The target was dTDP-4-dehydrorhamnose 3,5-epimerase, modelled with this sequence: MPFIEGVAVKKLKVIPDERGKLMEILRHDDEIFGKFGQVYITTAYPGVVKAWHFHNFQDDHFTVLRGMMKVVLYDGREDSPTHGKLNEFFIGEDNQMVVKIPKRVIHGFKCISATEAMVLNVVTEPYNHENPDEHRVDPHDNNIDYDWSRKDG

The starting design was a 71-residue minibinder: GLESFLDKFKEELREFLKSGKSPDEFAEFASDFFFENQDLLLEDPDLEMVFVSLEGDEFKESNFKIEEKTR

In silico complex, binder last:
Amino acid sequence: MPFIEGVAVKKLKVIPDERGKLMEILRHDDEIFGKFGQVYITTAYPGVVKAWHFHNFQDDHFTVLRGMMKVVLYDGREDSPTHGKLNEFFIGEDNQMVVKIPKRVIHGFKCISATEAMVLNVVTEPYNHENPDEHRVDPHDNNIDYDWSRKDG
Amino acid sequence: GLESFLDKFKEELREFLKSGKSPDEFAEFASDFFFENQDLLLEDPDLEMVFVSLEGDEFKESNFKIEEKTR
Repeated sequence: MPFIEGVAVKKLKVIPDERGKLMEILRHDDEIFGKFGQVYITTAYPGVVKAWHFHNFQDDHFTVLRGMMKVVLYDGREDSPTHGKLNEFFIGEDNQMVVKIPKRVIHGFKCISATEAMVLNVVTEPYNHENPDEHRVDPHDNNIDYDWSRKDG
Repeated sequence: GLESFLDKFKEELREFLKSGKSPDEFAEFASDFFFENQDLLLEDPDLEMVFVSLEGDEFKESNFKIEEKTR
């Protein structure tokens, strides 16, 4: 399954012991690492969609600590060799990974677990309160050919 | 809860800054801390977001901002 240009993944390993567990998420010597600007968590209740977002200046290192999420990337970059390509990831407790989302790649996510999901995102730029680098496209009224509704049998 | 999470993070941030480690090593410290202490955040059902941002061009305590958002 070909990735959007610049998208990369890092599979994560949980190391348990009698005190709890360790999962190294992002190391400064990881190939996907650039620089540190901000770390944050955000949550979503079951079925909630948070989409579509993109940033002009920051890269994202996106992972899911709790629950499960469907994470969808769309390449709206006009000069990209993968322009118009869509990638779909299922990330969380049942599939531990970091997804590198390059700047200007459109992305969104939906909580697909029965419990609230928690995202951890390490990004390369701090949040600028006076001029936020957060841009949105309506998840249900847009030119992206993607249906967020639940797929039942 | 969140108060305990933030108090613990601030204490560990101070120790990190004293350690002489590189700013690049902060990303792994911070991400690991959030993972290891996520249960403190889950105790607060109204919490939506917690941010830790490095602002400015110096890696020192006064250039970190810690923000929260509730539902």

The site centred on the target strand from G37 to T43. The binder's first strand paired with it through backbone hydrogen bonds from E48, V50, V52 and L54. Alongside, the binder's second helix laid F26, F34, F35, L41 and L42 over a largely hydrophobic surface that included target I25, F36, V39, I41 and M118. Binder D39 and R71 formed salt bridges with target R66 and E116, respectively.

All structures and binding effects described here were computed, and none was measured in a laboratory. Each mutant carried one or more swaps in the binder and was compared with its parent, the best design up to that point.

D32→Q, in the second helix, was predicted to improve binding. The aspartate had only grazed target M23, E24 and I25, whereas the longer glutamine rested against target L22. Extra reach may have helped, as may the removal of a negative charge near target E24. This mutant became the parent.

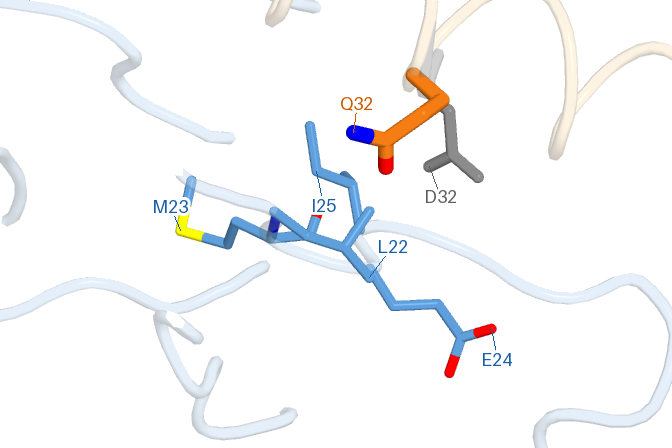
D32→Q beside target L22, M23, E24 and I25, with the old side chain in gray, the new one in orange and target residues in blue. The close-ups each come from a single predicted structure, whose polar contacts are dashed; only those that persist from model to model count as bonds in the text.

With F26→V/V52→T, the modelled interaction got much weaker. Binder F26 had leaned on target F36, and V52 had both paired with and packed against target V39. The mutant could not be placed reliably. A smaller helix side chain and a more polar strand residue could each have cost hydrophobic contact, but their effects were not separated.

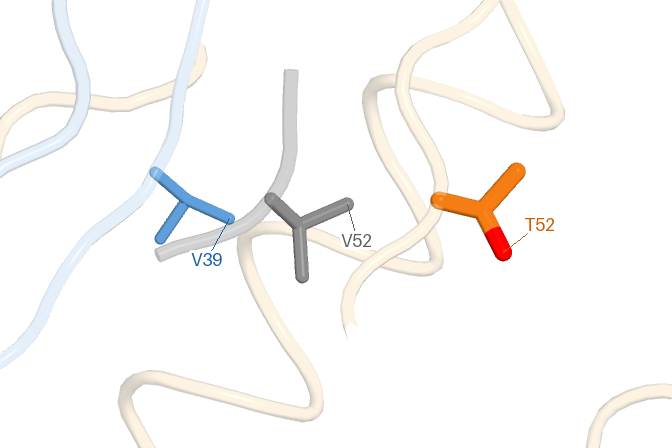
V52→T beside target V39.

K65→Q/E67→G, in the second strand, was predicted to impair binding severely. Locally, a faint contact with target H129 merely passed from binder position 67 to 65. However, the binder shifted, losing hydrogen bonds from its S53, L54 and R71 to target Q38, G37 and T43, respectively. Glycine may have loosened the strand, although neither swap was tested alone.

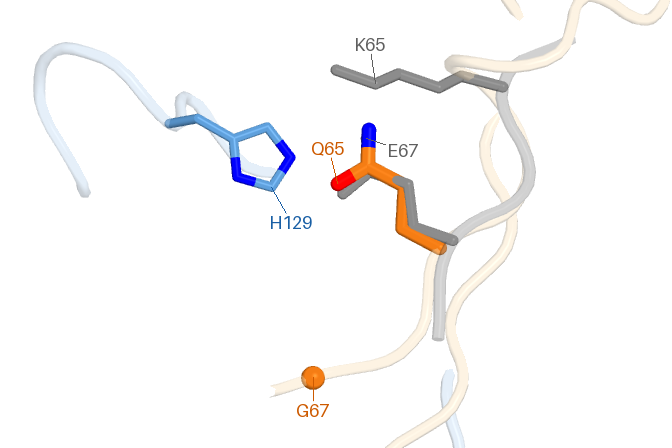
K65→Q/E67→G near target H129.

L47→V/R71→K made the modelled interaction far weaker and left the binder's position uncertain. Binder L47, in a loop, had only brushed target T43. The terminal R71 had hydrogen-bonded to target T43 and Y45 and formed a salt bridge with target E116. Lysine keeps the charge but lacks arginine's broad hydrogen-bonding group, a plausible cost, though the valine may also have mattered.

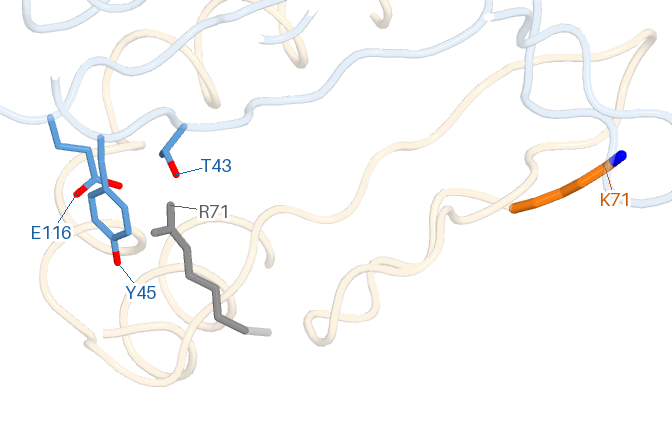
R71→K with target T43, Y45 and E116.

For F35→K, the prediction was greatly impaired binding. The phenylalanine had nestled from the second helix against target K21, L22, M23 and I25, and no dependable arrangement emerged for the lysine mutant. Replacing a broad nonpolar ring with a flexible, charged chain probably removed important packing.

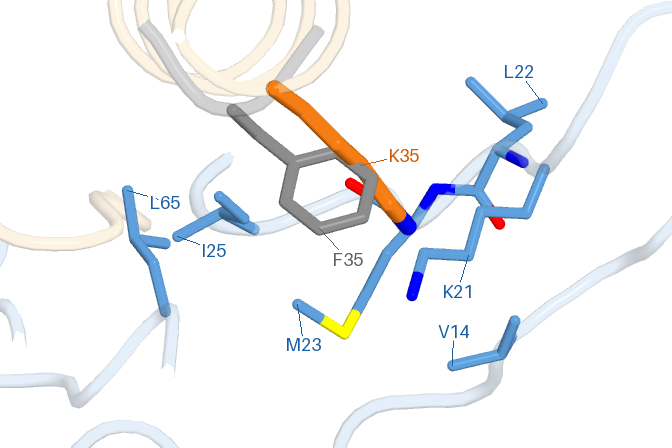
F35→K among target V14, K21, L22, M23, I25 and L65.

Q32→E/Q38→L weakened the modelled interaction sharply. In the parent, Q32 lay against target L22, while binder Q38 lightly touched target L65, R66 and M118. One swap added a negative charge and the other removed a polar group, but without a trustworthy model of the complex, the contacts could not apportion the loss.

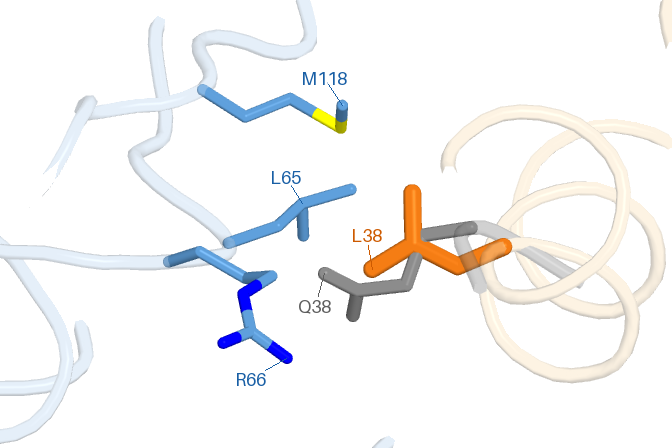
Binder Q38→L near target L65, R66 and M118.

F26→Q was predicted to impair binding. Glutamine still met target F36, and binder Q32 even gained hydrogen bonds to the target backbone at M23 and I25, although binder D24 lost contact with target F33. A polar amide was probably a poorer partner for target F36 than another aromatic ring had been.

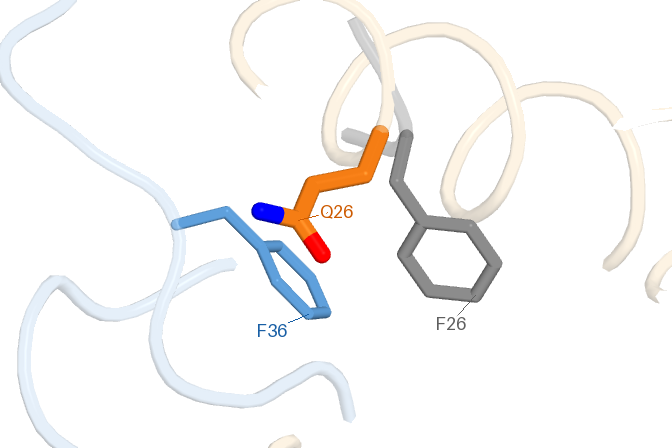
F26→Q against target F36.

The modelled interaction became much weaker with L41→W. The leucine had fitted against target I41, and the tryptophan mutant found no reliable placement. Since both side chains are hydrophobic, the likely problem was the size and shape of the indole ring.

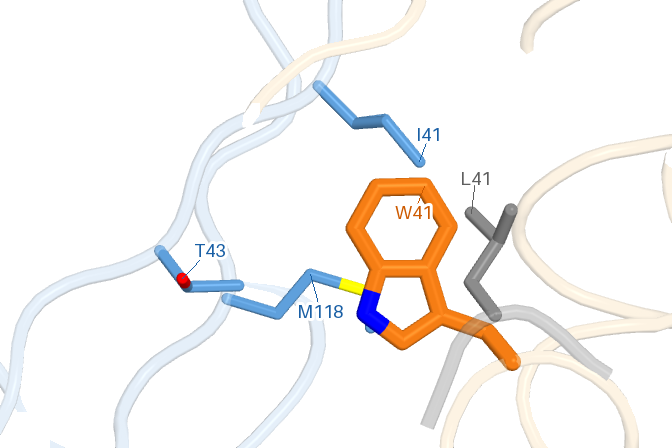
L41→W with target I41, T43 and M118.

Q32→E alone was predicted to impair binding greatly, so this swap needed no help from Q38→L to do harm. The side chain's contact moved from target L22 to target E24, and binder L54 and R71 lost hydrogen bonds to target G37 and Y45. Both aspartate and glutamate had now fared worse than glutamine here, which suggested repulsion from target E24.

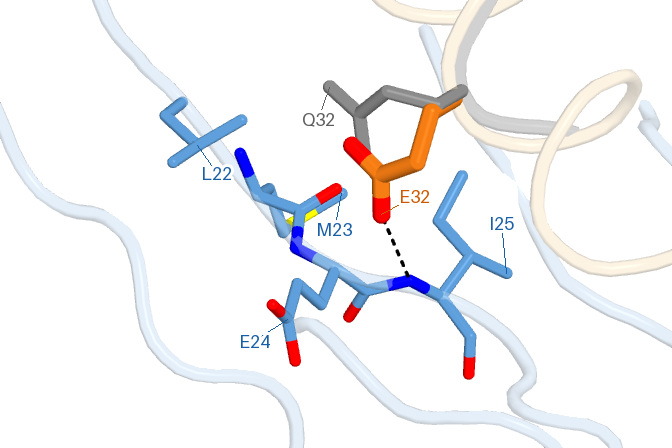
Q32→E beside target L22, M23, E24 and I25.

L42→E/L47→F gave a weaker modelled interaction. Binder L42 had lain against target R66 and M118; glutamate formed a salt bridge with the arginine but left the methionine. At position 47, phenylalanine turned a glancing touch on target T43 into packing against target I41 and T43. These gains did not explain the outcome, though an exposed salt bridge may not have repaid the loss of leucine's packing.

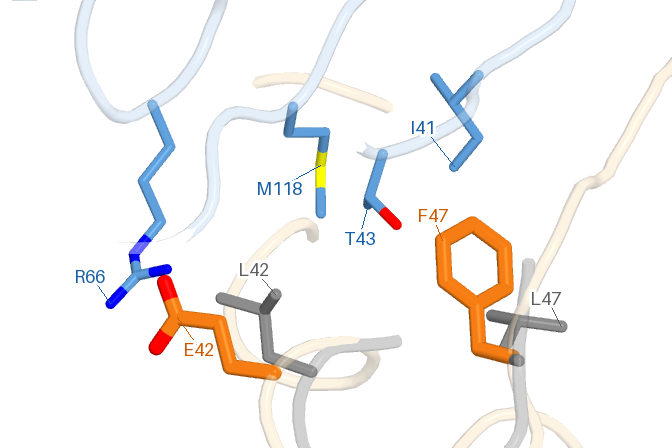
L42→E/L47→F with target I41, T43, R66 and M118.

P23→R was predicted to improve binding greatly. The proline, early in the second helix, had scarcely reached target F36. Arginine lay against that residue and hydrogen-bonded to its backbone, plausibly securing this end of the helix. Elsewhere, binder Q32 gained a hydrogen bond to the backbone of target M23, while binder S53 and R71 lost theirs to target Q38 and Y45. The swap joined D32→Q in the parent.

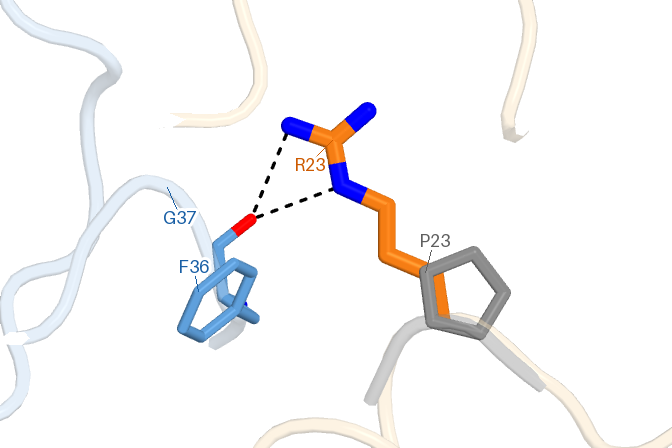
P23→R beside target F36 and G37.

With M49→W/F51→R, both in the first strand, the modelled interaction got stronger. Methionine had touched target Y40, whereas tryptophan settled on target T42. Arginine kept the phenylalanine's contacts with target Y40 and Y127. Binder E48 and R71 gained hydrogen bonds to target T43, though E48 gave up its salt bridge with target K50. This comparison could not credit either swap individually, and both passed into the new parent.

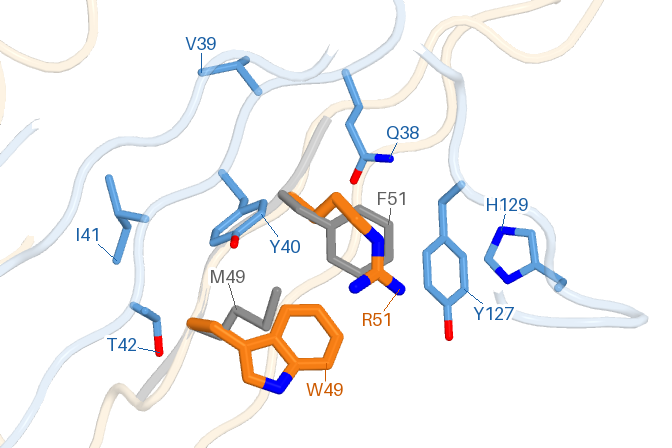
M49→W/F51→R along target Q38 to T42, with target Y127 and H129.

The reversion W49→M left predicted binding about the same. Methionine only skimmed target I41 and T42, but binder E48 recovered its salt bridge, and binder R51 gained a hydrogen bond to target Q38 and a salt bridge with target E134. Because the tryptophan was dispensable, F51→R probably accounted for the pair's benefit. The parent kept W49.

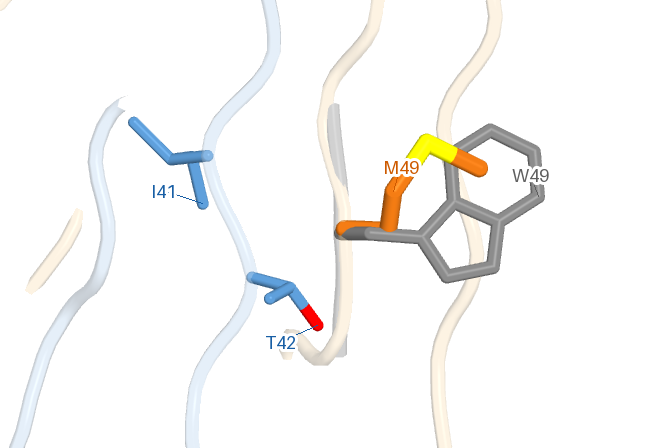
W49→M near target I41 and T42.

V50→I made no appreciable difference to the modelled interaction and was not retained. Both residues paired with the backbone of target I41 and packed against it. Binder V52 gained contact with target V39 as binder L42 lost contact with target M118. Either β-branched hydrophobic residue seemed to suit this strand position.

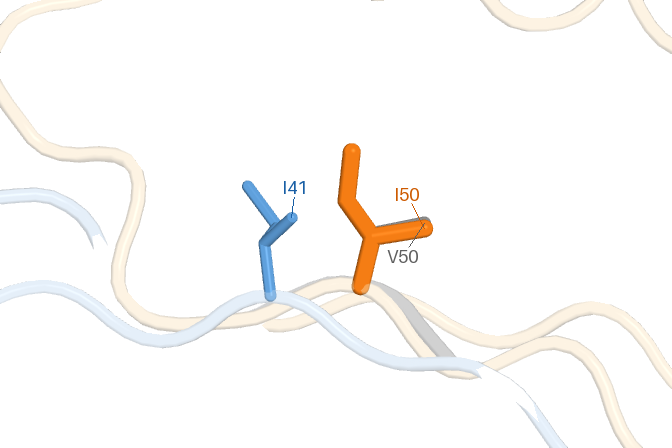
V50→I against target I41.

E28→R was predicted neither to improve nor to impair binding. The glutamate had rested on target R27 and hydrogen-bonded to target H28. The arginine formed a salt bridge with target E24 and a backbone hydrogen bond with target L26, but brought positive charge close to target R27, and binder R23 lost its packing on target F36. Gains and losses may have cancelled, and the parent stood.

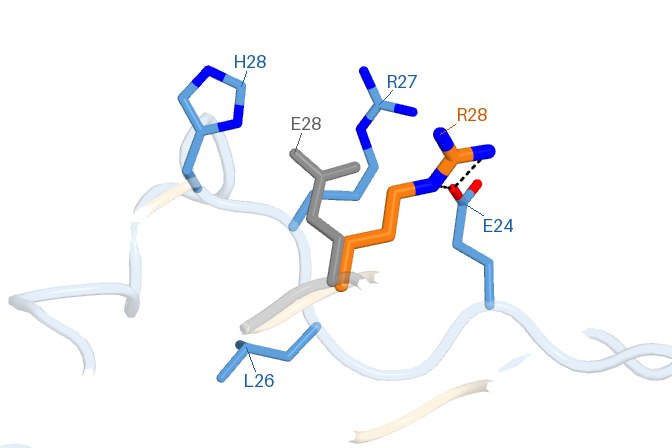
E28→R with target E24, L26, R27 and H28.

After W49→E, the modelled interaction was essentially unchanged. Packing on target T42 faded to a light touch, while binder E48 and R51 gained the same polar contacts seen with methionine. Three very different side chains had performed alike, suggesting that position 49 contributed little of its own. Tryptophan stayed.

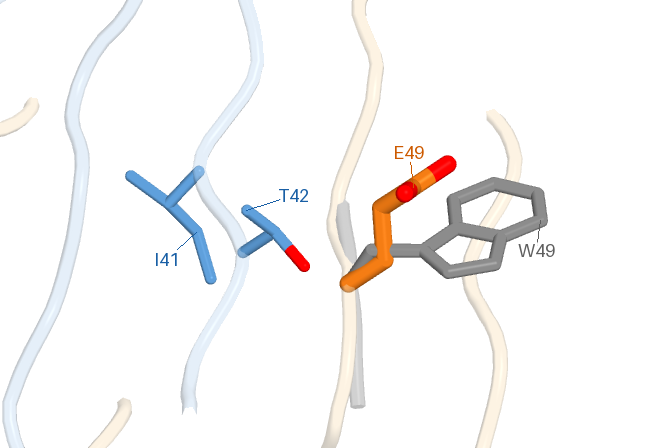
W49→E near target I41 and T42.

E25→K had little effect on predicted binding and was set aside. Both side chains lay against target H28, so this helix contact appeared indifferent to the sign of the charge.

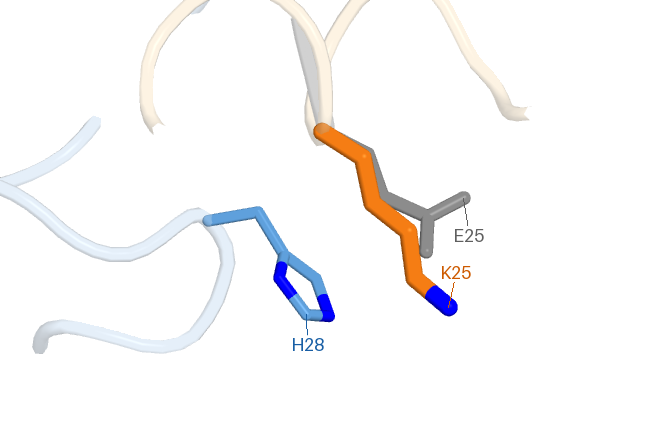
E25→K beside target H28.

With Q38→E in the binder, the modelled interaction held about level. A hydrogen bond to target R66 became a salt bridge, whose added attraction may have been offset by the cost of drawing a charge away from water. The parent kept its glutamine.

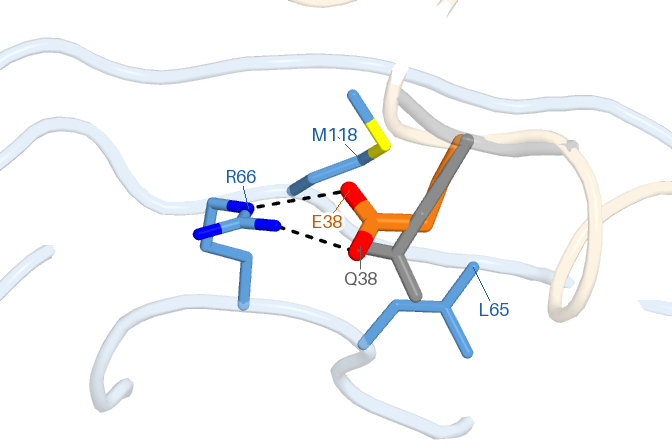
Binder Q38→E near target L65, R66 and M118.

The best design overall carried P23→R/D32→Q/M49→W/F51→R. Its interface was modelled with confidence, and it was predicted to bind far better than the start.

Its sequence was: GLESFLDKFKEELREFLKSGKSRDEFAEFASQFFFENQDLLLEDPDLEWVRVSLEGDEFKESNFKIEEKTR

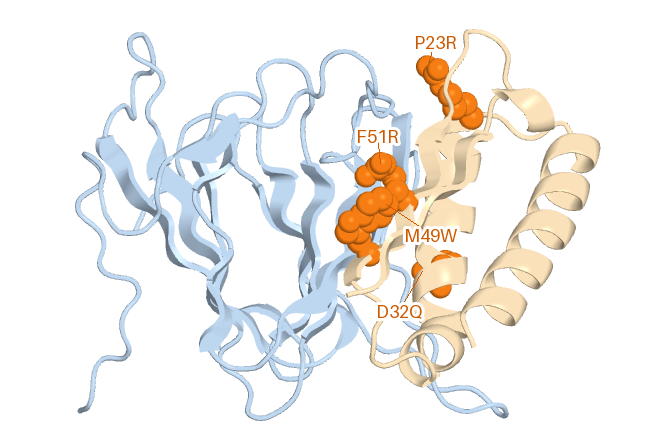
The whole final complex, with the target in pale blue, the binder in pale orange and side chains that differ from the start as orange spheres.

Taken together, the predictions favored a binder that paired a strand with target G37 to T43 and covered the neighbouring hydrophobic surface with a helix. On that helix they favored aromatic F26 against target F36, aromatic F35 against target M23 and I25, and leucine at 41 against target I41, with F34 and L42 completing the nonpolar face. Arginine at 23 and neutral glutamine at 32 were preferred, both able to reach the target backbone. On the strand, valine or isoleucine served at 50 and arginine appeared preferable at 51, while the terminal R71 linked target T43, Y45 and E116. Binder positions 25, 28 and 49 tolerated changes of charge, and 38 accepted glutamate.

The predictions disfavored an acid at binder position 32, glutamine at 26, lysine at 35 and tryptophan at 41. On the less direct evidence of paired swaps, they also argued for caution in changing binder L42, L47, V52, K65, E67 and R71.